The target is invasion protein IalB from Rhodobacterales.

Target sequence: MKVELKVDAAMTRLMIALLISCLPATGVLAEWAMRPPKAGDDNGSAVVQNAEGHRLKIGCGNGGSIAISLTPDTRPADLKFVGDGAVIYFRVDGGRPLQMPATCGTQGCYQDFMLGGEPWPISQMRAITSALRVGSSVDVLLGGKIMSRFDLSGSSAALSELEARTQCDGL

Starting minibinder sequence: MLYKVRFQKGFSKPKTFIVDVSDLDDFKAKSKAHLENEEGYVVNEISASIIETKDGPKYSAKAIVKKSPDDEDNYLVILILEPL

Structure prediction before any mutation:
């Protein structure tokens, strides 16, 4: 009698837990989402996550600053030494790769807005975001190897919503 | 010796501060301290090196920071040591 009640509840919780565990791939729908600026915070972003849990983030802050990051540290094992002075390429649908200088570390790779003391042009960042709007998938490359890959479904909508909520133009 | 440090988070407007720097390790330590104490950032990583510029070699530091302990996002901050 008491054991039967516990078995029924345990079976239900186990079945729900198994179903939840069997759906780790729901994040692989790779839907782009806009994260609005928080109250008192000027940092909005458009983000996508892939099946491996990698995140590509297009960040925008006050003054229209654009920053791209890839998290966590997705560098191929034999390229983990490439840190300061990294050059990352975005290749949408097998097209012309678009370069981005980066600083990579244990928390990921972050777009570098200066190279050799010289500013990196925002027009190069706009070229990347423009390509991300119109494609189906993007490869993120370091040293000719894929660091990560993302589905671009919903990218244009998320980037347009980010523009509407921030001071970034030309995303 | 007294120097000006110019620093920038992303493409935001650069800021400056004045600091006495004796060598590269000292520059790194004082850069970290300024980001933590004056900007309120959490500095997760920082490295410093000598970079070649058109005006000759300069000390530079790159830091991965959170804007506050509650921030989910990290940012790259670049600092460059310049003459006053």
């Amino acid at each position: 009698m008491k054991v039967e009640l516990k078995v029924d509840a345990a079976m239900t919780r186990l079945m729900i837990a198994l179903l939840i565990s069997c759906l780790p791939a729901t994040g692989v729908l790779a839907e782009w989402a806009m994260r609005p600026p928080k109250a008192g915070d000027d940092n909005g972003s458009a983000v996508v996550q892939n099946a491996e849990g990698h995140r590509l983030k297009i960040g925008c802050g006050n003054g229209g600053s654009i920053a791209i990051s890839l998290t966590p540290d997705t560098r191929p094992a034999d390229l983990k030494f490439v840190g300061d002075g990294a050059v990352i390429y975005f290749r949408v649908d097998g097209g012309r790769p678009l370069q981005m200088p980066a600083t990579c570390g244990t928390q990921g790779c972050y777009q570098d807005f200066m190279l050799g003391g010289e500013p990196w042009p925002i027009s190069q960042m706009r070229a990347i975001t423009s390509a991300l709007r119109v494609g189906s998938s993007v490869d993120v490359l370091l040293g000719g190897k894929i660091m990560s890959r993302f589905d671009l479904s919903g990218s244009s909508a998320a980037l347009s919503e980010l523009e509407a909520r921030t001071q970034c133009d030309g995303l | 010796m007294l120097y000006k440090v110019r620093f920038q988070k992303g493409f935001s407007k650069p800021k400056t501060f004045i600091v006495d720097v004796s060598d590269l390790d000292d520059f790194k330590a004082k850069s970290k301290a300024h980001l933590e104490n004056e900007e309120g950032y959490v500095v997760n990583e920082i490295s410093a090196s000598i970079i070649e510029t058109k005006d000759g070699p300069k000390y530079s530091a790159k830091a991965i920071v959170k804007k506050s302990p509650d921030d989910e996002d990290n940012y790259l901050v670049i600092l460059i040591l310049e003459p006053l």

All structures and binding effects here are model predictions, so experiments might show something different.

Q: Binder residue N44, on strand 3, touches and hydrogen-bonds to target Q107. True or false: the N44L variant is predicted to bind less tightly than the starting design.

A: False; it is predicted to bind more tightly, and N44L is kept. Leucine gives up the hydrogen bond but still rests against Q107, suggesting that nonpolar contact serves this spot better.

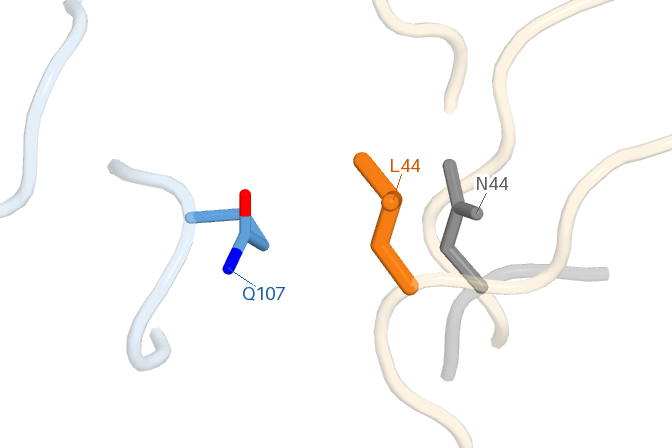
N44L beside target Q107, with the old side chain in gray, the new one in orange and target residues in blue. In every panel, a dashed line is a polar contact in that particular model; some don't hold up in repeat predictions, and the text doesn't count them.

Q: Binder I64, on strand 4, contacts target Q107 and Y110, while binder I78, on strand 5, meets target F113. How do I64L and I78L together change predicted binding?

A: They erode it severely and are dropped. The leucines keep those partners and L78 adds target M114, but binder E45 stops resting against target T106 and Q107. Isoleucine branches next to the backbone, which may suit these strands better, though neither mutation can be blamed alone.

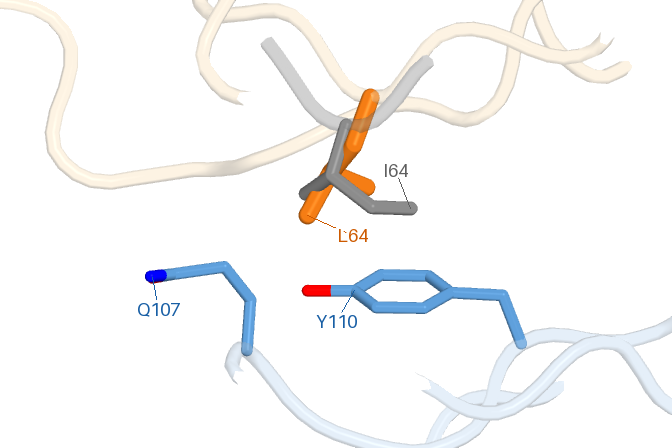
I64L with target Q107 and Y110.

Q: Binder I64 still lies against target Q107 and Y110. True or false: I64T would cost the binder some of its predicted binding.

A: True, much is lost, and isoleucine stays. The variant cannot be placed reliably on the target. Threonine has similar branching but carries a hydroxyl, which probably suits the surface of the Y110 ring poorly.

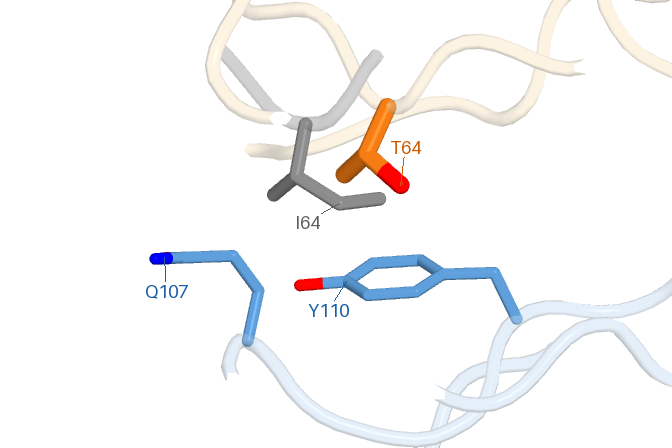
I64T with target Q107 and Y110.

Q: Binder K62, on strand 4, forms salt bridges with target D84 and D112 and a hydrogen bond with T103. True or false: the K62Y variant is predicted to bind less tightly than the best design so far.

A: True, far less tightly, so K62 stays. No dependable bound arrangement emerges. A bulky, neutral tyrosine presumably cannot replace a positive charge between the target's aspartates.

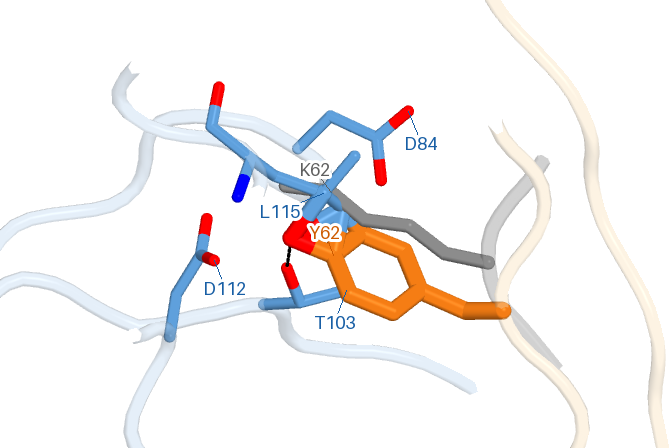
K62Y with target D84, T103, D112 and L115.

Q: Binder G10, in a loop, only grazes target F113, and binder L79, on strand 5, has no lasting target contact. Explain briefly how G10Q with L79A changes predicted binding.

A: The pair boosts it, and both mutations are carried forward. Q10 lies against target A67 and F113, although binder F11 loses touch with target I66. Filling the space left by glycine is a plausible reason, but L79A may also contribute.

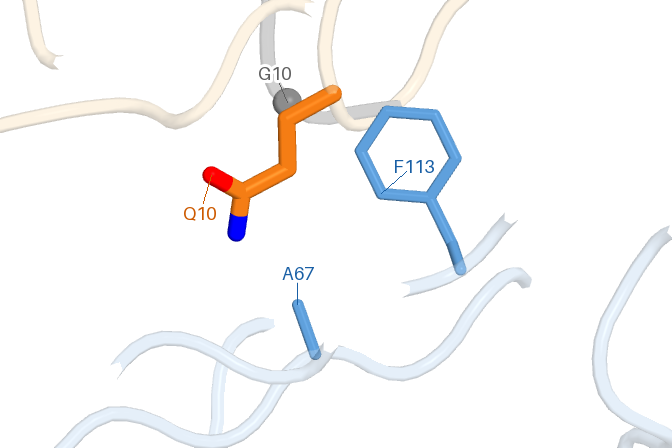
G10Q with target A67 and F113.

Q: Binder Q10 now contacts target A67 and F113, while binder H34, in helix 1, has no regular partner on the target. True or false: Q10G with H34V would sacrifice some predicted binding.

A: True, a great deal, and neither is kept. G10 merely brushes F113, binder Q8 loses F113, and binder F11 loses target G59 and C60. Glycine may loosen the whole loop, though an effect of H34V cannot be excluded.

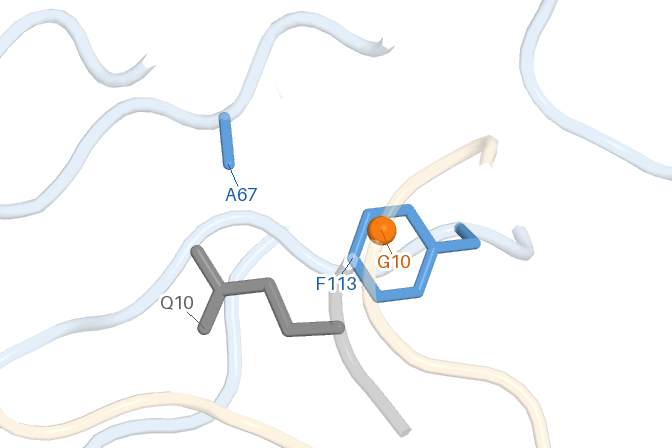
Q10G with target A67 and F113.

Q: Binder loop residue F11 touches target N43, G59, C60, G61 and A67, and binder I64 touches target Q107 and Y110. True or false: the variant with F11N and I64V is predicted to bind less tightly than the best design so far.

A: False; predicted binding is roughly equal, and the variant is not adopted. N11 meets target G61 and hydrogen-bonds to the side chain and backbone of target S65, while V64 keeps isoleucine's partners. Binder Q8 and I80 also reach target M114. The new contacts may offset the loss of the ring.

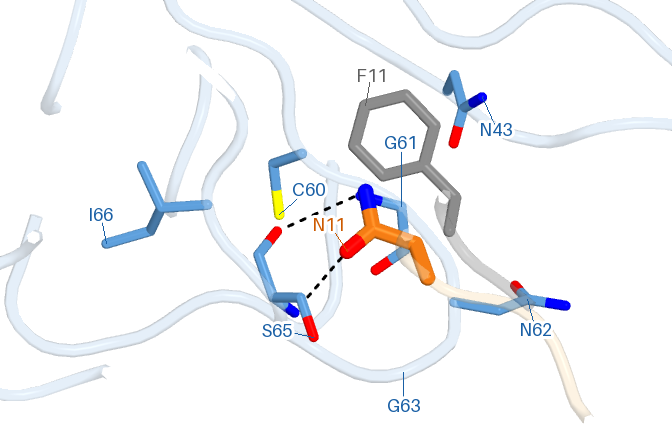
F11N with target residues including N43, C60, G61 and S65.

Q: Binder E45, on strand 3, hydrogen-bonds to target T106 and the Q107 backbone, and binder L76, on strand 5, leans on target Y110 and F113. What do E45K and L76H do to predicted binding?

A: They erode it greatly and are discarded. The modelled complex is too uncertain to show new contacts. Lysine cannot accept hydrogen bonds as glutamate does, and histidine is more polar than leucine, so either could be responsible.

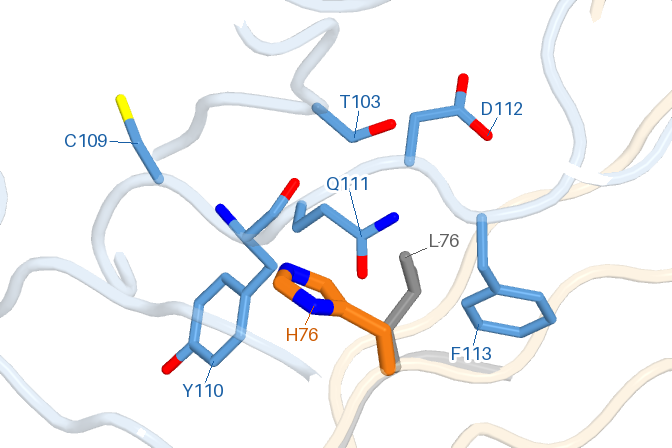
L76H, with the variant laid onto the earlier design's pose, near target T103, Y110, D112 and F113.

Q: Binder I50, on strand 3, makes no sustained contact with the target. True or false: I50V would cost some predicted binding.

A: False; predicted binding is retained at about the same level, and I50 stays. Valine makes no sustained contact either, which probably explains why trimming a methyl group matters so little.

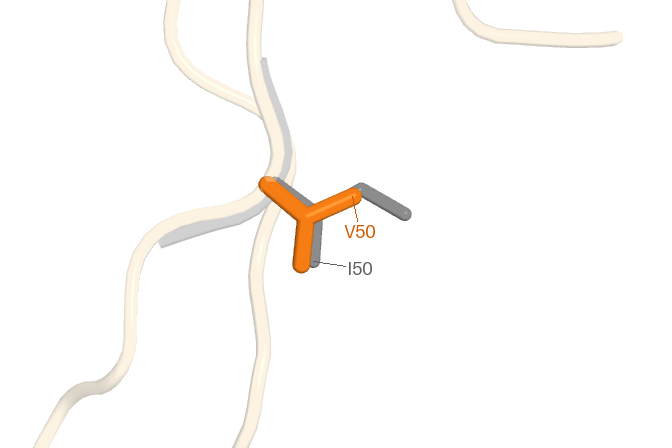
I50V, with no target residue close enough to draw.

Q: Binder Q10 sits against target A67 and F113, while binder V19, on strand 2, has no stable target contact. True or false: the variant with Q10E and V19A is predicted to bind less tightly than the best design so far.

A: False; it is predicted to bind more tightly, and both mutations are kept. E10 retains glutamine's partners, and binder F11 regains target I66. Target K57 trades a salt bridge with binder D73 for a backbone hydrogen bond with binder N74. These shifts do not clearly explain the gain or assign it to either mutation.

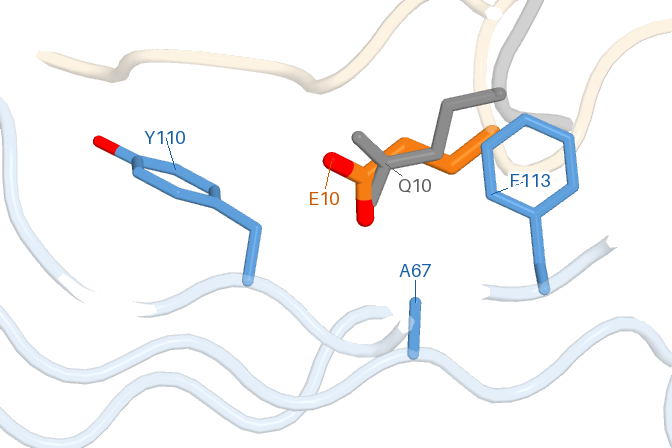
Q10E with target A67, Y110 and F113.

Q: Binder F11 now touches target N43, G59 to G61 and S65 to A67, and binder I64 still meets target Q107 and Y110. Explain briefly how F11M with I64V changes predicted binding.

A: The pair boosts it and is carried forward. M11 keeps N43, G59, C60 and A67, and its backbone hydrogen-bonds to that of target N62. V64 holds the same partners as before, while binder K13 gains target N62 and binder L76 gains target T103. Flexible methionine may let the loop settle closer, though neither mutation is tested alone.

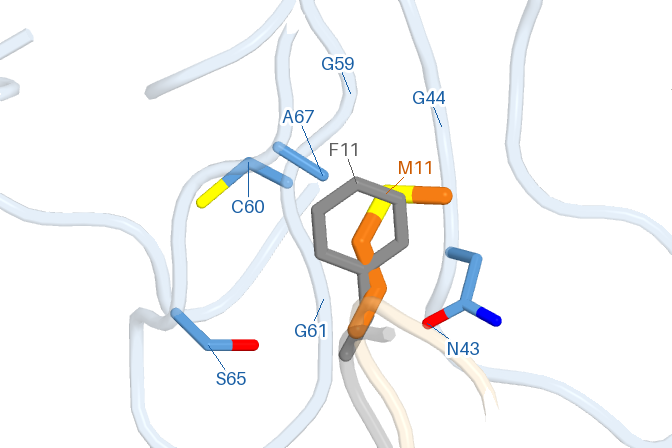
F11M with target residues including N43, G59, C60 and A67.

Q: Binder K54, in a loop, forms a salt bridge with target E118, and binder L76 contacts target T103, Y110 and F113. True or false: K54T with L76V would give up some predicted binding.

A: True, the loss is large, and both are dropped. T54 hardly reaches E118, and the shorter V76 keeps the aromatic rings but loses T103. The missing charge pair, the reduced reach or both may be responsible.

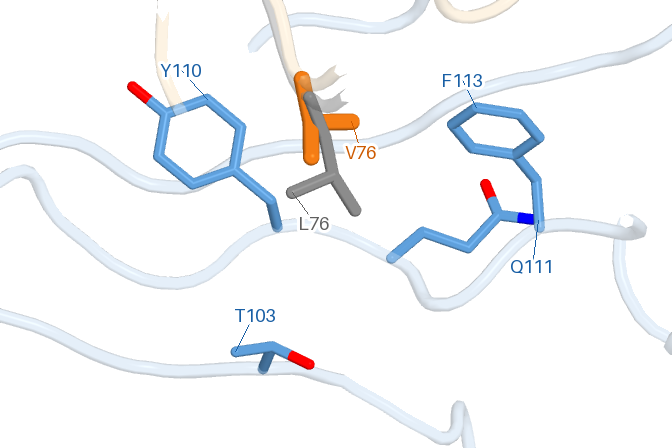
L76V with target T103, Y110, Q111 and F113.

Q: Binder E10 rests against target A67 and F113, and binder K54 pairs with target E118. True or false: the variant with E10G and K54P is predicted to bind less tightly than the best design so far.

A: True, far less tightly, so neither is kept. G10 only skims F113, P54 has no lasting contact, and binder M11 shifts from target N43, G59 and C60 to S65 and F113. Both a return to glycine at 10 and removal of K54 appear in earlier losses, suggesting that each may matter, but neither is isolated.

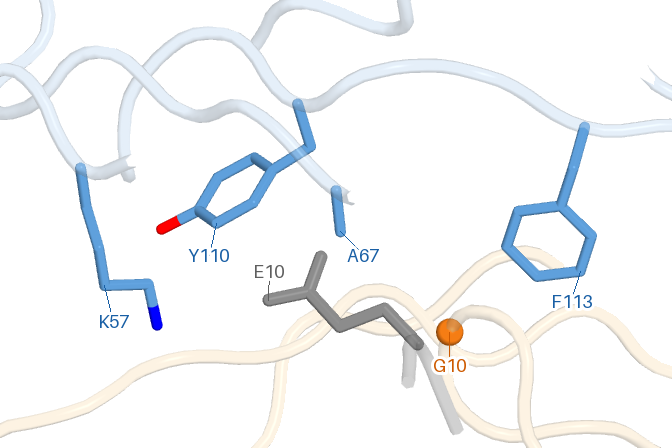
E10G with target K57, A67, Y110 and F113.

Q: Binder Q8, on strand 1, touches target F113. How does Q8F change predicted binding?

A: It erodes it, and Q8 stays. F8 reaches target M114 as well as F113, but binder E10 loses F113 and binder M11 moves off target N43 and G59 toward S65 and F113. The ring seems to win its contact by displacing the neighboring loop.

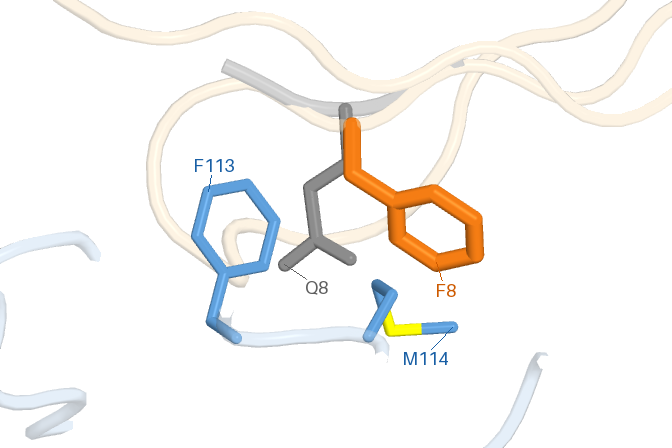
Q8F with target F113 and M114.

Q: Binder R6, on strand 1, makes only glancing contact with target M114 and G117. True or false: R6Y would cost the binder some predicted binding.

A: False; predicted binding holds about level, and the mutation is not adopted. Y6 lies against M114, and binder K54 adds close contact with target E118. These apparently peripheral additions bring no clear benefit.

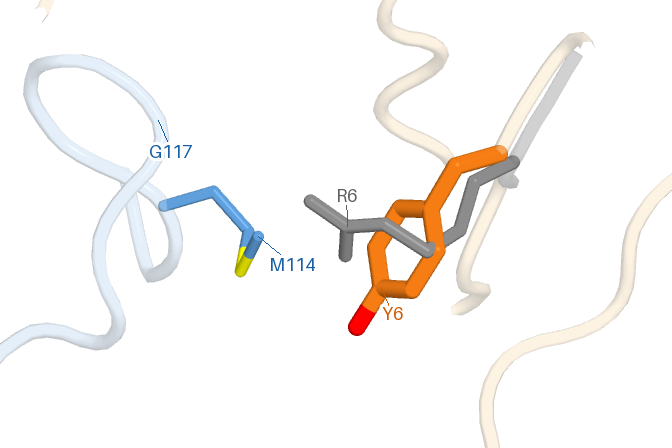
R6Y with target M114 and G117.

Q: Binder L44 touches target Q107, and binder L76 sits among target T103, Y110 and F113. True or false: the variant with L44Y and L76R is predicted to bind less tightly than the best design so far.

A: True, by a wide margin, and both leucines stay. Y44 still meets Q107. R76 loses T103 but forms a salt bridge with target D112 and hydrogen-bonds to the backbone of target Y110 and Q111. Meanwhile, binder E45, I51 and K62 lose close packing with target T106, G116 and D84, respectively. The larger side chains may disturb the fit more than the new polar bonds can repay.

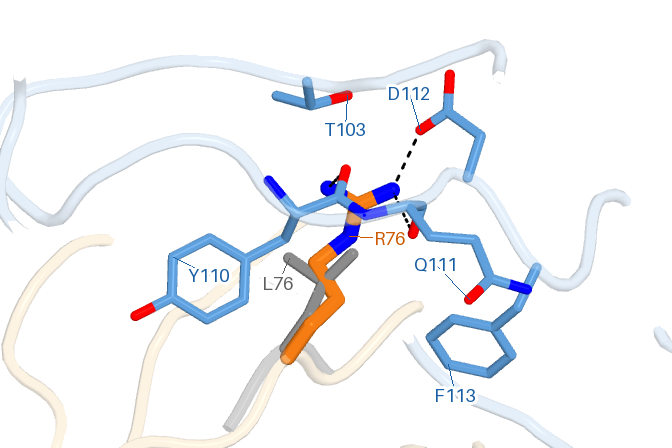
L76R with target T103, Y110, Q111, D112 and F113.

The best design overall carries G10E, F11M, V19A, N44L, I64V and L79A. It is predicted to bind far better than the start, with a confidently modelled interface.

Final sequence: MLYKVRFQKEMSKPKTFIADVSDLDDFKAKSKAHLENEEGYVVLEISASIIETKDGPKYSAKAVVKKSPDDEDNYLVIAILEPL

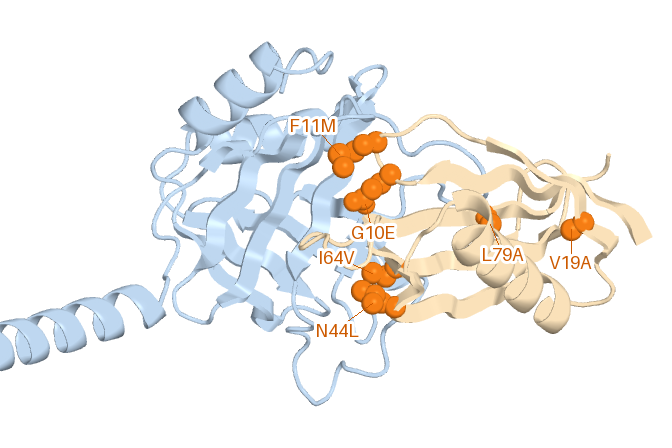
The final complex, with the target in pale blue, the binder in pale orange and side chains that differ from the start as orange spheres.

Against IalB, the predictions favor medium-sized nonpolar side chains over target Q107, Y110 and F113: leucine at binder positions 44 and 76, valine or isoleucine at 64, and isoleucine at 78. In the binder's loop, they favor glutamate or glutamine at 10, against target A67 and F113, and methionine at 11, against target G59 and C60, though these gains come from paired mutations. The polar anchors to keep are binder K62 between target D84 and D112, and probably binder E45 at target T106 and binder K54 at target E118.

The predictions disfavor threonine at binder position 64, tyrosine at 62 and phenylalanine at 8. Paired mutations also caution against glycine at 10, leucine at 64 and 78 together, and a shorter, polar or charged residue at 76. An added contact seems to be worth little if it unsettles those already in place.